# Minibinder substitutions against an importin N-terminal domain-containing protein

The target was an importin N-terminal domain-containing protein.

Target sequence: MCAAWYMVHKIIGFAPSLLQVVMTASLDMPVRQAGAIYLKNLVVQFWQEKEPPPQTQPQPQPLPFHIHEQDRAMVRDALVDAMVHAPELIRVQLSSCLGCVLKYDFPGRWTGAVDKVSIYLQSPESAGWAGALLALYTLVKNYE

Starting binder: MLTPEEREKRRRDHEYVADLLEQIVPSLDRIIAASPSDEERAEITAQRDSTHRLAARLYRERDQ

Co-folded model of the target and the binder:
Amino acid sequence: MCAAWYMVHKIIGFAPSLLQVVMTASLDMPVRQAGAIYLKNLVVQFWQEKEPPPQTQPQPQPLPFHIHEQDRAMVRDALVDAMVHAPELIRVQLSSCLGCVLKYDFPGRWTGAVDKVSIYLQSPESAGWAGALLALYTLVKNYE
Amino acid sequence: MLTPEEREKRRRDHEYVADLLEQIVPSLDRIIAASPSDEERAEITAQRDSTHRLAARLYRERDQ
């Protein structure tokens, strides 16, 4: 129980599944918001790949946890679309996620963020503009 | 330290992203023109200018 509980966030597929919950419109808003907050906290804590500890320890230590690359790729692929389609209350939490992901992955691992933002802003469909503008703001702010 | 291959990828990525950001600028102008609020227009204009500045920075860093 206790050891398994501490490991729940290490399950492959967990972060993409949280995002799927967040984007499920038939779920009650408090559930979606709790999922968005959990996802934001998970990304803030574990997105960054960590260097191995120095070899000054008497025994080897395991590497610090970070979210598996498969899960990171799935979150990247969905995050701008999620920003565009989310209600405003959810979008705020997703923008924090996006900022963290961009800090570490953009552009070297993820040029596609700008591709998606460009598509939504070029669209005549004004419903997507607010989310796409927030995504663009988040991206630009990381460089300022 | 970047290898020569990694440096060339960084250069290409910077140019690609800067090109896309510049392509976004006309879309921002269209959205500004469609916005009825002076406050919204001002906010999006500031974002347009910041987008242009980021593109310029990425072009400069590409060459360094």

All structures and binding outcomes here are predictions from modelled interfaces, not measurements.

## Round 1: phenylalanine in place of Arg57

Compared with the starting binder, the first reference, the Phe57 variant showed a gain in predicted affinity. Arg57, on the binder's second helix, had rested against target Tyr143 and hydrogen-bonded to its backbone. Phenylalanine kept only the packing, which suggests that an aromatic neighbour suited Tyr143 well enough to outweigh the lost bond. Elsewhere, binder Ser50 met target Val140, and binder Arg30 lost its hydrogen bond to the backbone of target Leu121. This variant became the reference.

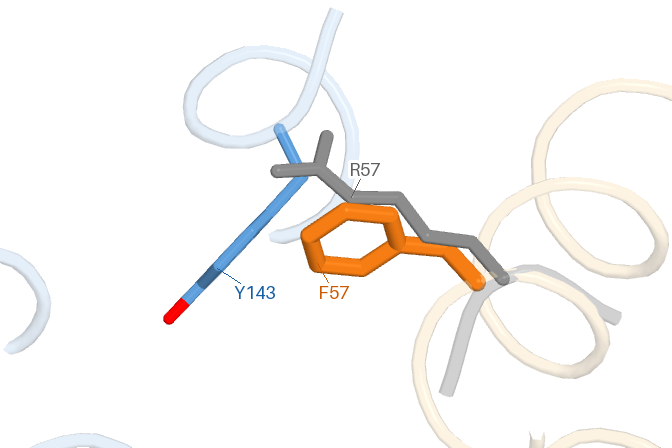
Phenylalanine in place of Arg57 beside target Tyr143, with the old side chain gray, the new one orange and the target blue. Each close-up shows one of several predicted models, with close polar atoms joined by dashes; only those that persist from model to model count as bonds in the text.

## Round 2: tryptophan in place of Val17

Checked in silico, tryptophan at this first-helix position looked like a downgrade. It kept valine's contacts with target Phe106, Thr111 and Val114, added Pro107 and Trp110, and hydrogen-bonded to the Pro107 backbone. However, binder Asp13 and Tyr16 both came away from target Thr111, so the bulky ring may have gained its contacts at its neighbours' expense.

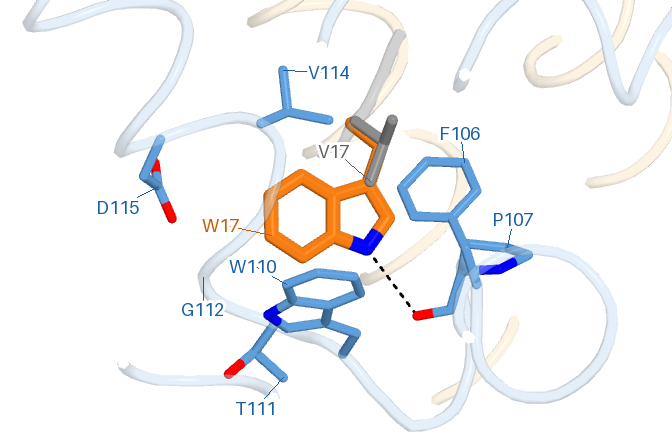
Tryptophan in place of Val17, with target Phe106, Pro107, Trp110, Thr111 and Val114.

## Round 3: leucine in place of Thr51

Carrying leucine here on the second helix, the binder was predicted to be far weaker than the reference. Thr51 had only grazed target Leu136 and Val140. Leucine packed against Leu136, but binder Gln47 lost its hydrogen bond to the backbone of target Leu133, possibly because the larger side chain shifted the helix.

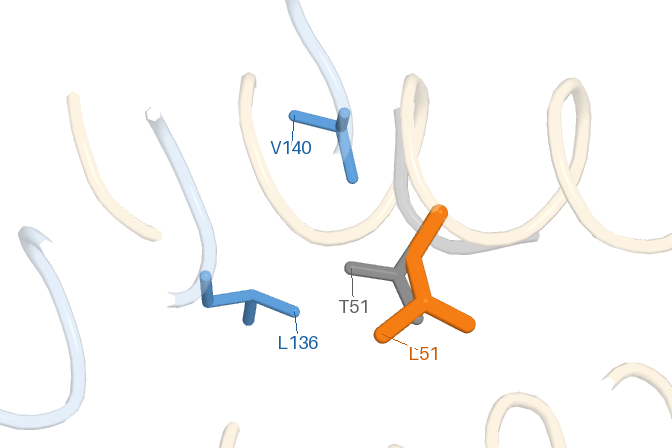
Leucine in place of Thr51, near target Leu136 and Val140.

## Round 4: tryptophan in place of Tyr16

Our calculations indicated that this first-helix substitution strongly disfavored complex formation. Tyr16 had lain against target Thr111 and Asp115 and hydrogen-bonded to the latter, whereas tryptophan scarcely reached Asp115. A tyrosine hydroxyl is a good donor to a carboxylate, and the indole apparently could not reproduce that geometry.

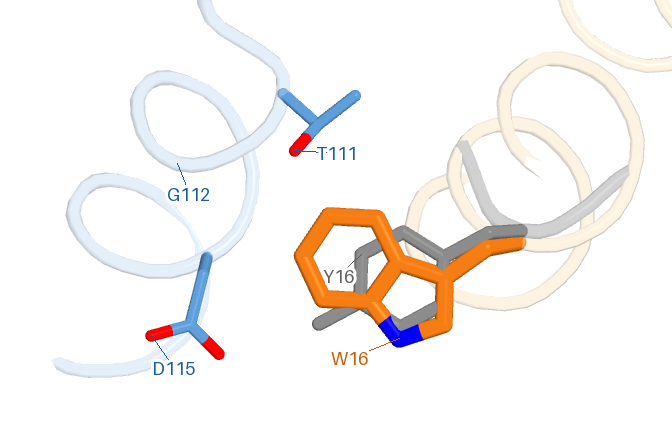
Tryptophan in place of Tyr16, with target Thr111, Gly112 and Asp115.

## Round 5: leucine in place of Ile44

On a quick computational pass, Leu44 seemed binding-neutral. Both isomers reached from the second helix to target Leu133, so the branching seemed to matter little at this size. The reference kept isoleucine.

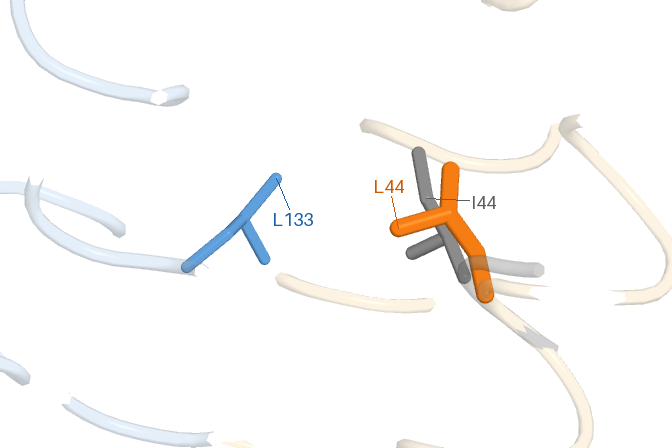
Leucine in place of Ile44, beside target Leu133.

## Round 6: serine in place of Ile31

With Ser31, the binder was predicted to hold the target far less firmly. Ile31, late in the first helix, had nestled against target Leu121 and Trp129. The variant could not be placed reliably on the target, so its contacts were unknown, but a small polar side chain would plausibly leave that hydrophobic patch uncovered.

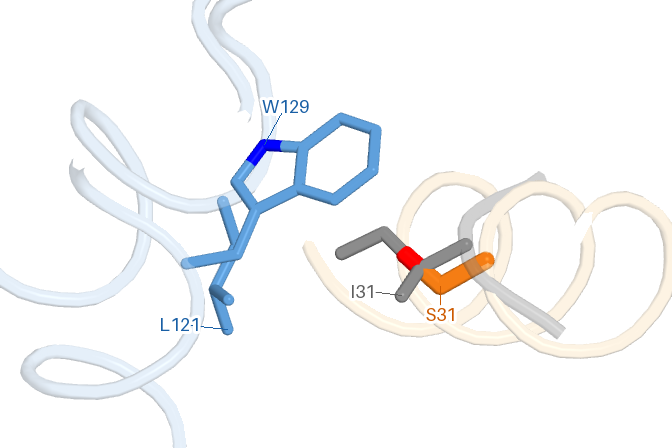
Serine in place of Ile31, overlaid on the reference pose, with target Leu121 and Trp129.

## Round 7: phenylalanine in place of His14

Relative to the reference, the Phe14 binder showed essentially no change in predicted affinity. His14, on the first helix, had just brushed target Pro107. Phenylalanine made fuller contact with the proline, to no evident benefit, and was not kept.

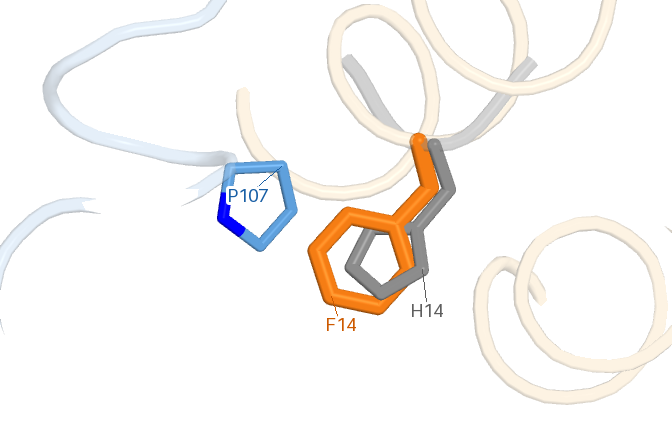
Phenylalanine in place of His14, beside target Pro107.

## Round 8: methionine in place of Ile24

In silico, Met24 looked like a wash. From the middle of the first helix, isoleucine had touched target Ser118, while methionine also reached Val114, Val117 and Leu136. The cost of ordering a flexible side chain may have offset the wider contact. Isoleucine stayed.

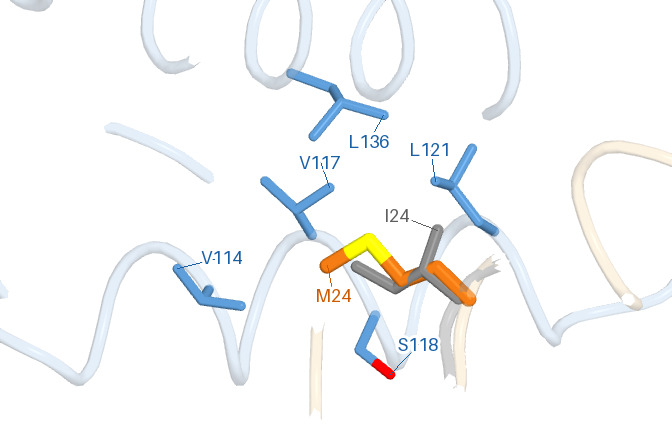
Methionine in place of Ile24, among target Val114, Val117, Ser118, Leu121 and Leu136.

## Round 9: tyrosine in place of Phe57

Carrying Tyr57, the design was expected to bind much like the reference. Either ring leaned on target Tyr143, and the added hydroxyl made no new hydrogen bond to the target, consistent with the ring being the useful part. Phenylalanine was retained.

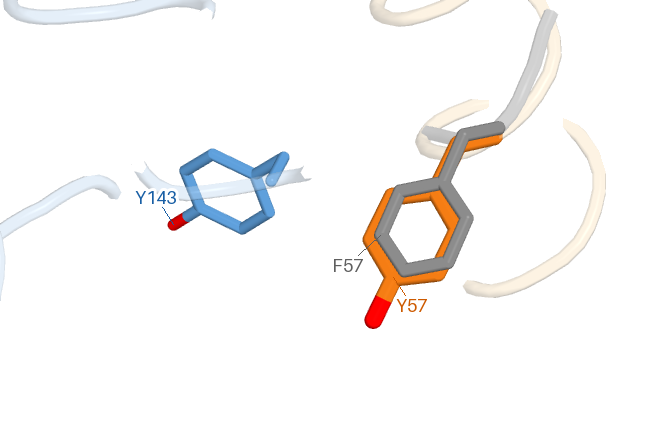
Tyrosine in place of Phe57, beside target Tyr143.

## Round 10: lysine in place of Leu20

The calculations indicated that lysine at this first-helix position favored complex formation. Leucine had sat against target Val114 and the acidic Asp115. Lysine kept the Val114 contact, reached target Ser118 and formed a salt bridge with Asp115. A charged tip on an aliphatic stem may suit this mixed surface better than a wholly nonpolar group. Binder Ala34 also met target Trp129, while binder Ser50 left target Val140. The design with Lys20 and Phe57 became the reference.

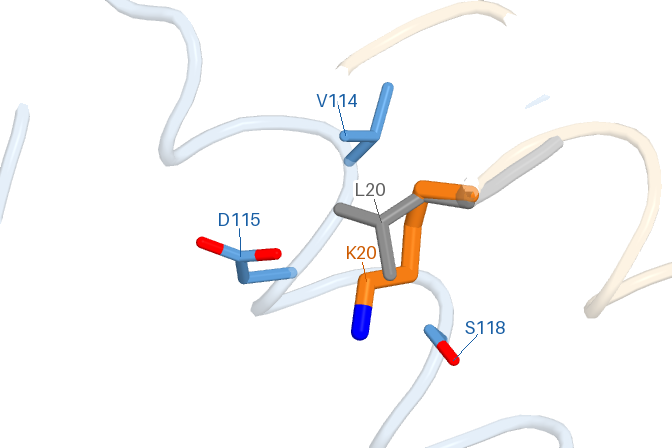
Lysine in place of Leu20, with target Val114, Asp115 and Ser118.

## Round 11: methionine in place of Lys20

A quick modelling pass suggested that Met20 hurt binding. It still touched target Val114 but gave up the Ser118 contact and the Asp115 salt bridge. Like leucine, it put a nonpolar group by a partly polar surface, a likely reason for the loss.

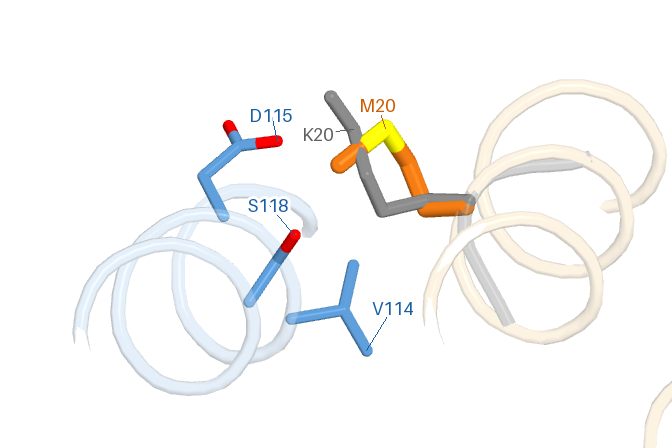
Methionine in place of Lys20, with target Val114, Asp115 and Ser118.

## Round 12: asparagine in place of Ile31

With Asn31, the modelled binder held the target much less firmly. Asparagine still touched target Trp129, as isoleucine had, but binder Ala34 lost contact with that ring. Burying an amide against a hydrophobic surface costs hydrogen bonds to water, which could explain the drop.

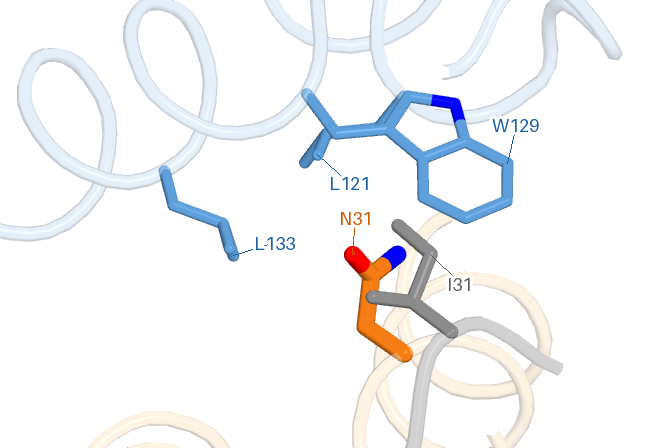
Asparagine in place of Ile31, with target Leu121, Trp129 and Leu133.

## Round 13: isoleucine in place of Val17

Against the reference, the Ile17 binder showed about the same predicted affinity. It added target Pro107 to valine's contacts with Phe106, Thr111 and Val114, while binder Tyr16 slipped off target Thr111. One extra carbon seemed tolerable where tryptophan had not been, but valine stayed.

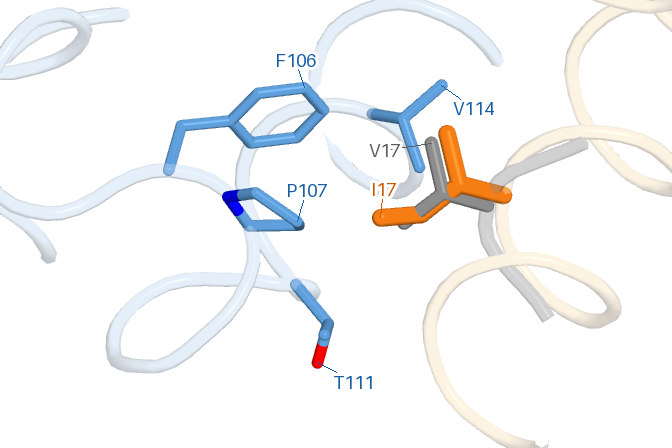
Isoleucine in place of Val17, with target Phe106, Pro107, Thr111 and Val114.

## Round 14: glutamate in place of Lys20

Checked computationally, this charge reversal looked like an even trade. Glutamate kept the contact with target Val114, but the salt bridge gave way to a like charge near Asp115. The bridge alone was therefore unlikely to explain lysine's advantage over leucine and methionine. The position may simply prefer a hydrophilic residue, or new contacts from binder Ile24 to target Val114 and Leu136 may have compensated. Lysine was retained.

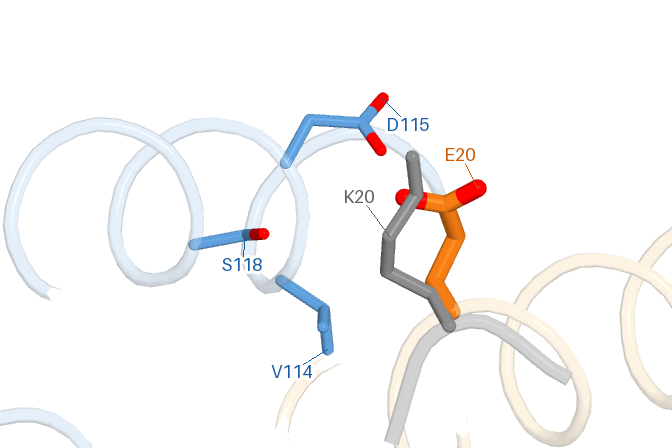
Glutamate in place of Lys20, with target Val114, Asp115 and Ser118.

## Round 15: tyrosine in place of Ile31

Carrying Tyr31, the binder was computed to be much weaker than the reference. Tyrosine kept the contact with target Trp129 and added Leu133, but binder Ala34 again parted from Trp129. Together with serine and asparagine, this suggested a site that needs both the size and the nonpolar character of isoleucine.

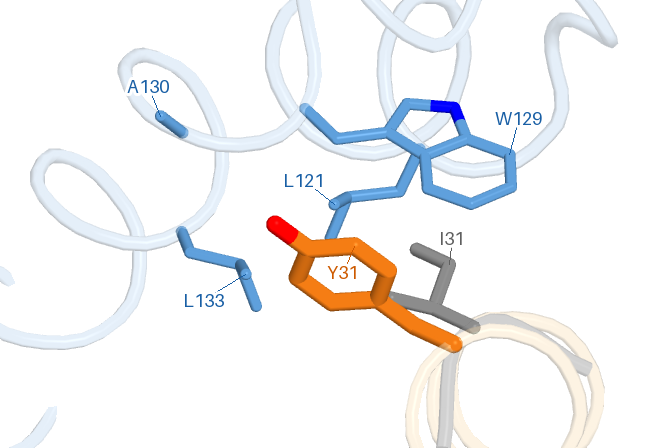
Tyrosine in place of Ile31, with target Leu121, Trp129, Ala130 and Leu133.

## Round 16: leucine in place of Thr51, alongside Lys20

Our calculations indicated that Leu51 disfavored complex formation in this background too. As in round 3, a glancing contact with target Leu136 became a full one, and binder Gln47 lost its bond to the target Leu133 backbone. The repeat supported the idea that leucine here unsettles that bond.

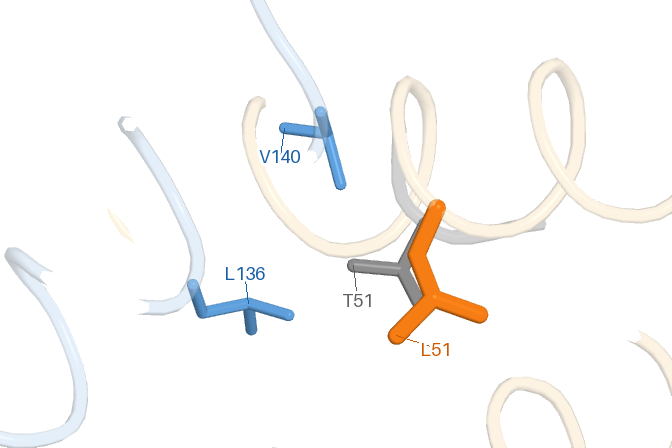
Leucine in place of Thr51, with target Leu136 and Val140.

## Round 17: phenylalanine in place of Ile44

On a quick pass, Phe44 was predicted to hurt binding. The ring met target Leu133, as isoleucine had, and found no new partner, while binder Ala34 lost target Trp129. Since leucine had been tolerated, the ring's bulk or shape was a possible cause.

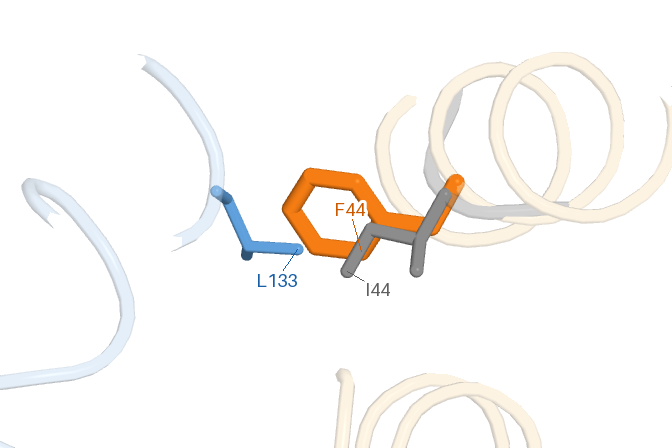
Phenylalanine in place of Ile44, beside target Leu133.

## Round 18: phenylalanine in place of Ala34

With Phe34 at the end of its first helix, the binder was predicted to hold the target about as firmly. Both side chains rested on target Trp129, so a methyl group appeared sufficient. Alanine stayed.

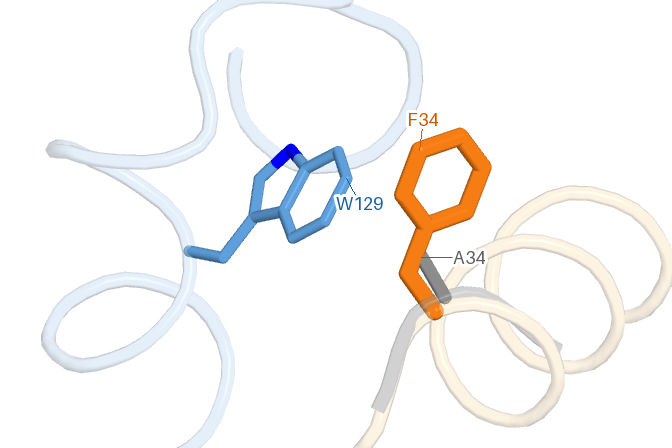
Phenylalanine in place of Ala34, beside target Trp129.

## Round 19: alanine in place of Leu54

In comparison to the reference, the Ala54 binder showed a gain in predicted affinity. Although smaller, this second-helix residue still touched target Val140 and Tyr143. On the first helix, binder Asp13 and Val17 traded target Thr111 for Pro107, Val17 left target Val114, and binder Ile24 reached target Leu136. Removing bulk may have let the helices settle differently, though the contacts did not clearly explain the gain. The substitution was kept.

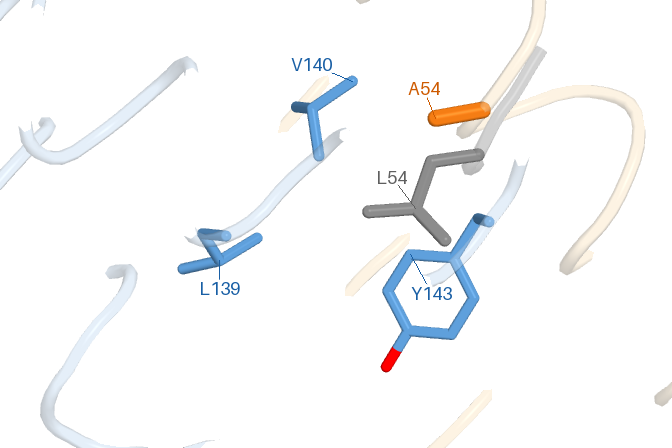
Alanine in place of Leu54, with target Leu139, Val140 and Tyr143.

## The design with Lys20, Ala54 and Phe57

The best design combined lysine in place of Leu20, alanine in place of Leu54 and phenylalanine in place of Arg57. Its interface was modelled with confidence, and it was predicted to bind far better than the starting binder.

Final binder: MLTPEEREKRRRDHEYVADKLEQIVPSLDRIIAASPSDEERAEITAQRDSTHRAAAFLYRERDQ

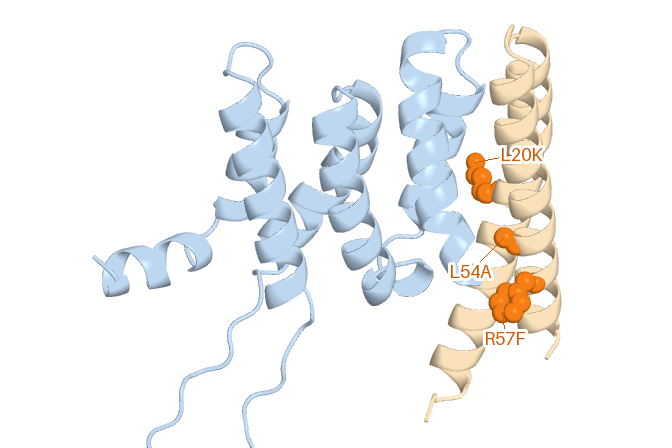
The final complex, with the target pale blue, the binder pale orange and the substituted side chains Lys20, Ala54 and Phe57 as orange spheres.

## What the predictions favored

On the binder's first helix, the predictions favored isoleucine at 31 against target Leu121 and Trp129, and tyrosine at 16, hydrogen-bonded to target Asp115. Every replacement tried at these positions carried a large predicted cost. Binder position 20, by target Val114 and Asp115, did best with a charged side chain, with lysine and glutamate about level and the nonpolar residues behind.

On the second helix, they favored an aromatic ring at 57 against target Tyr143, alanine over leucine at 54 by target Val140, and isoleucine or leucine at 44 on target Leu133. Threonine was preferred at 51, perhaps because it left binder Gln47 bonded to the target backbone.

The models argued against polar or aromatic replacements at binder position 31 and against added bulk in the form of Trp16, Trp17, Phe44 or Leu51. Phe14, Met24 and Phe34 were merely tolerated, so filling more space or touching more of the target did not by itself improve predicted binding.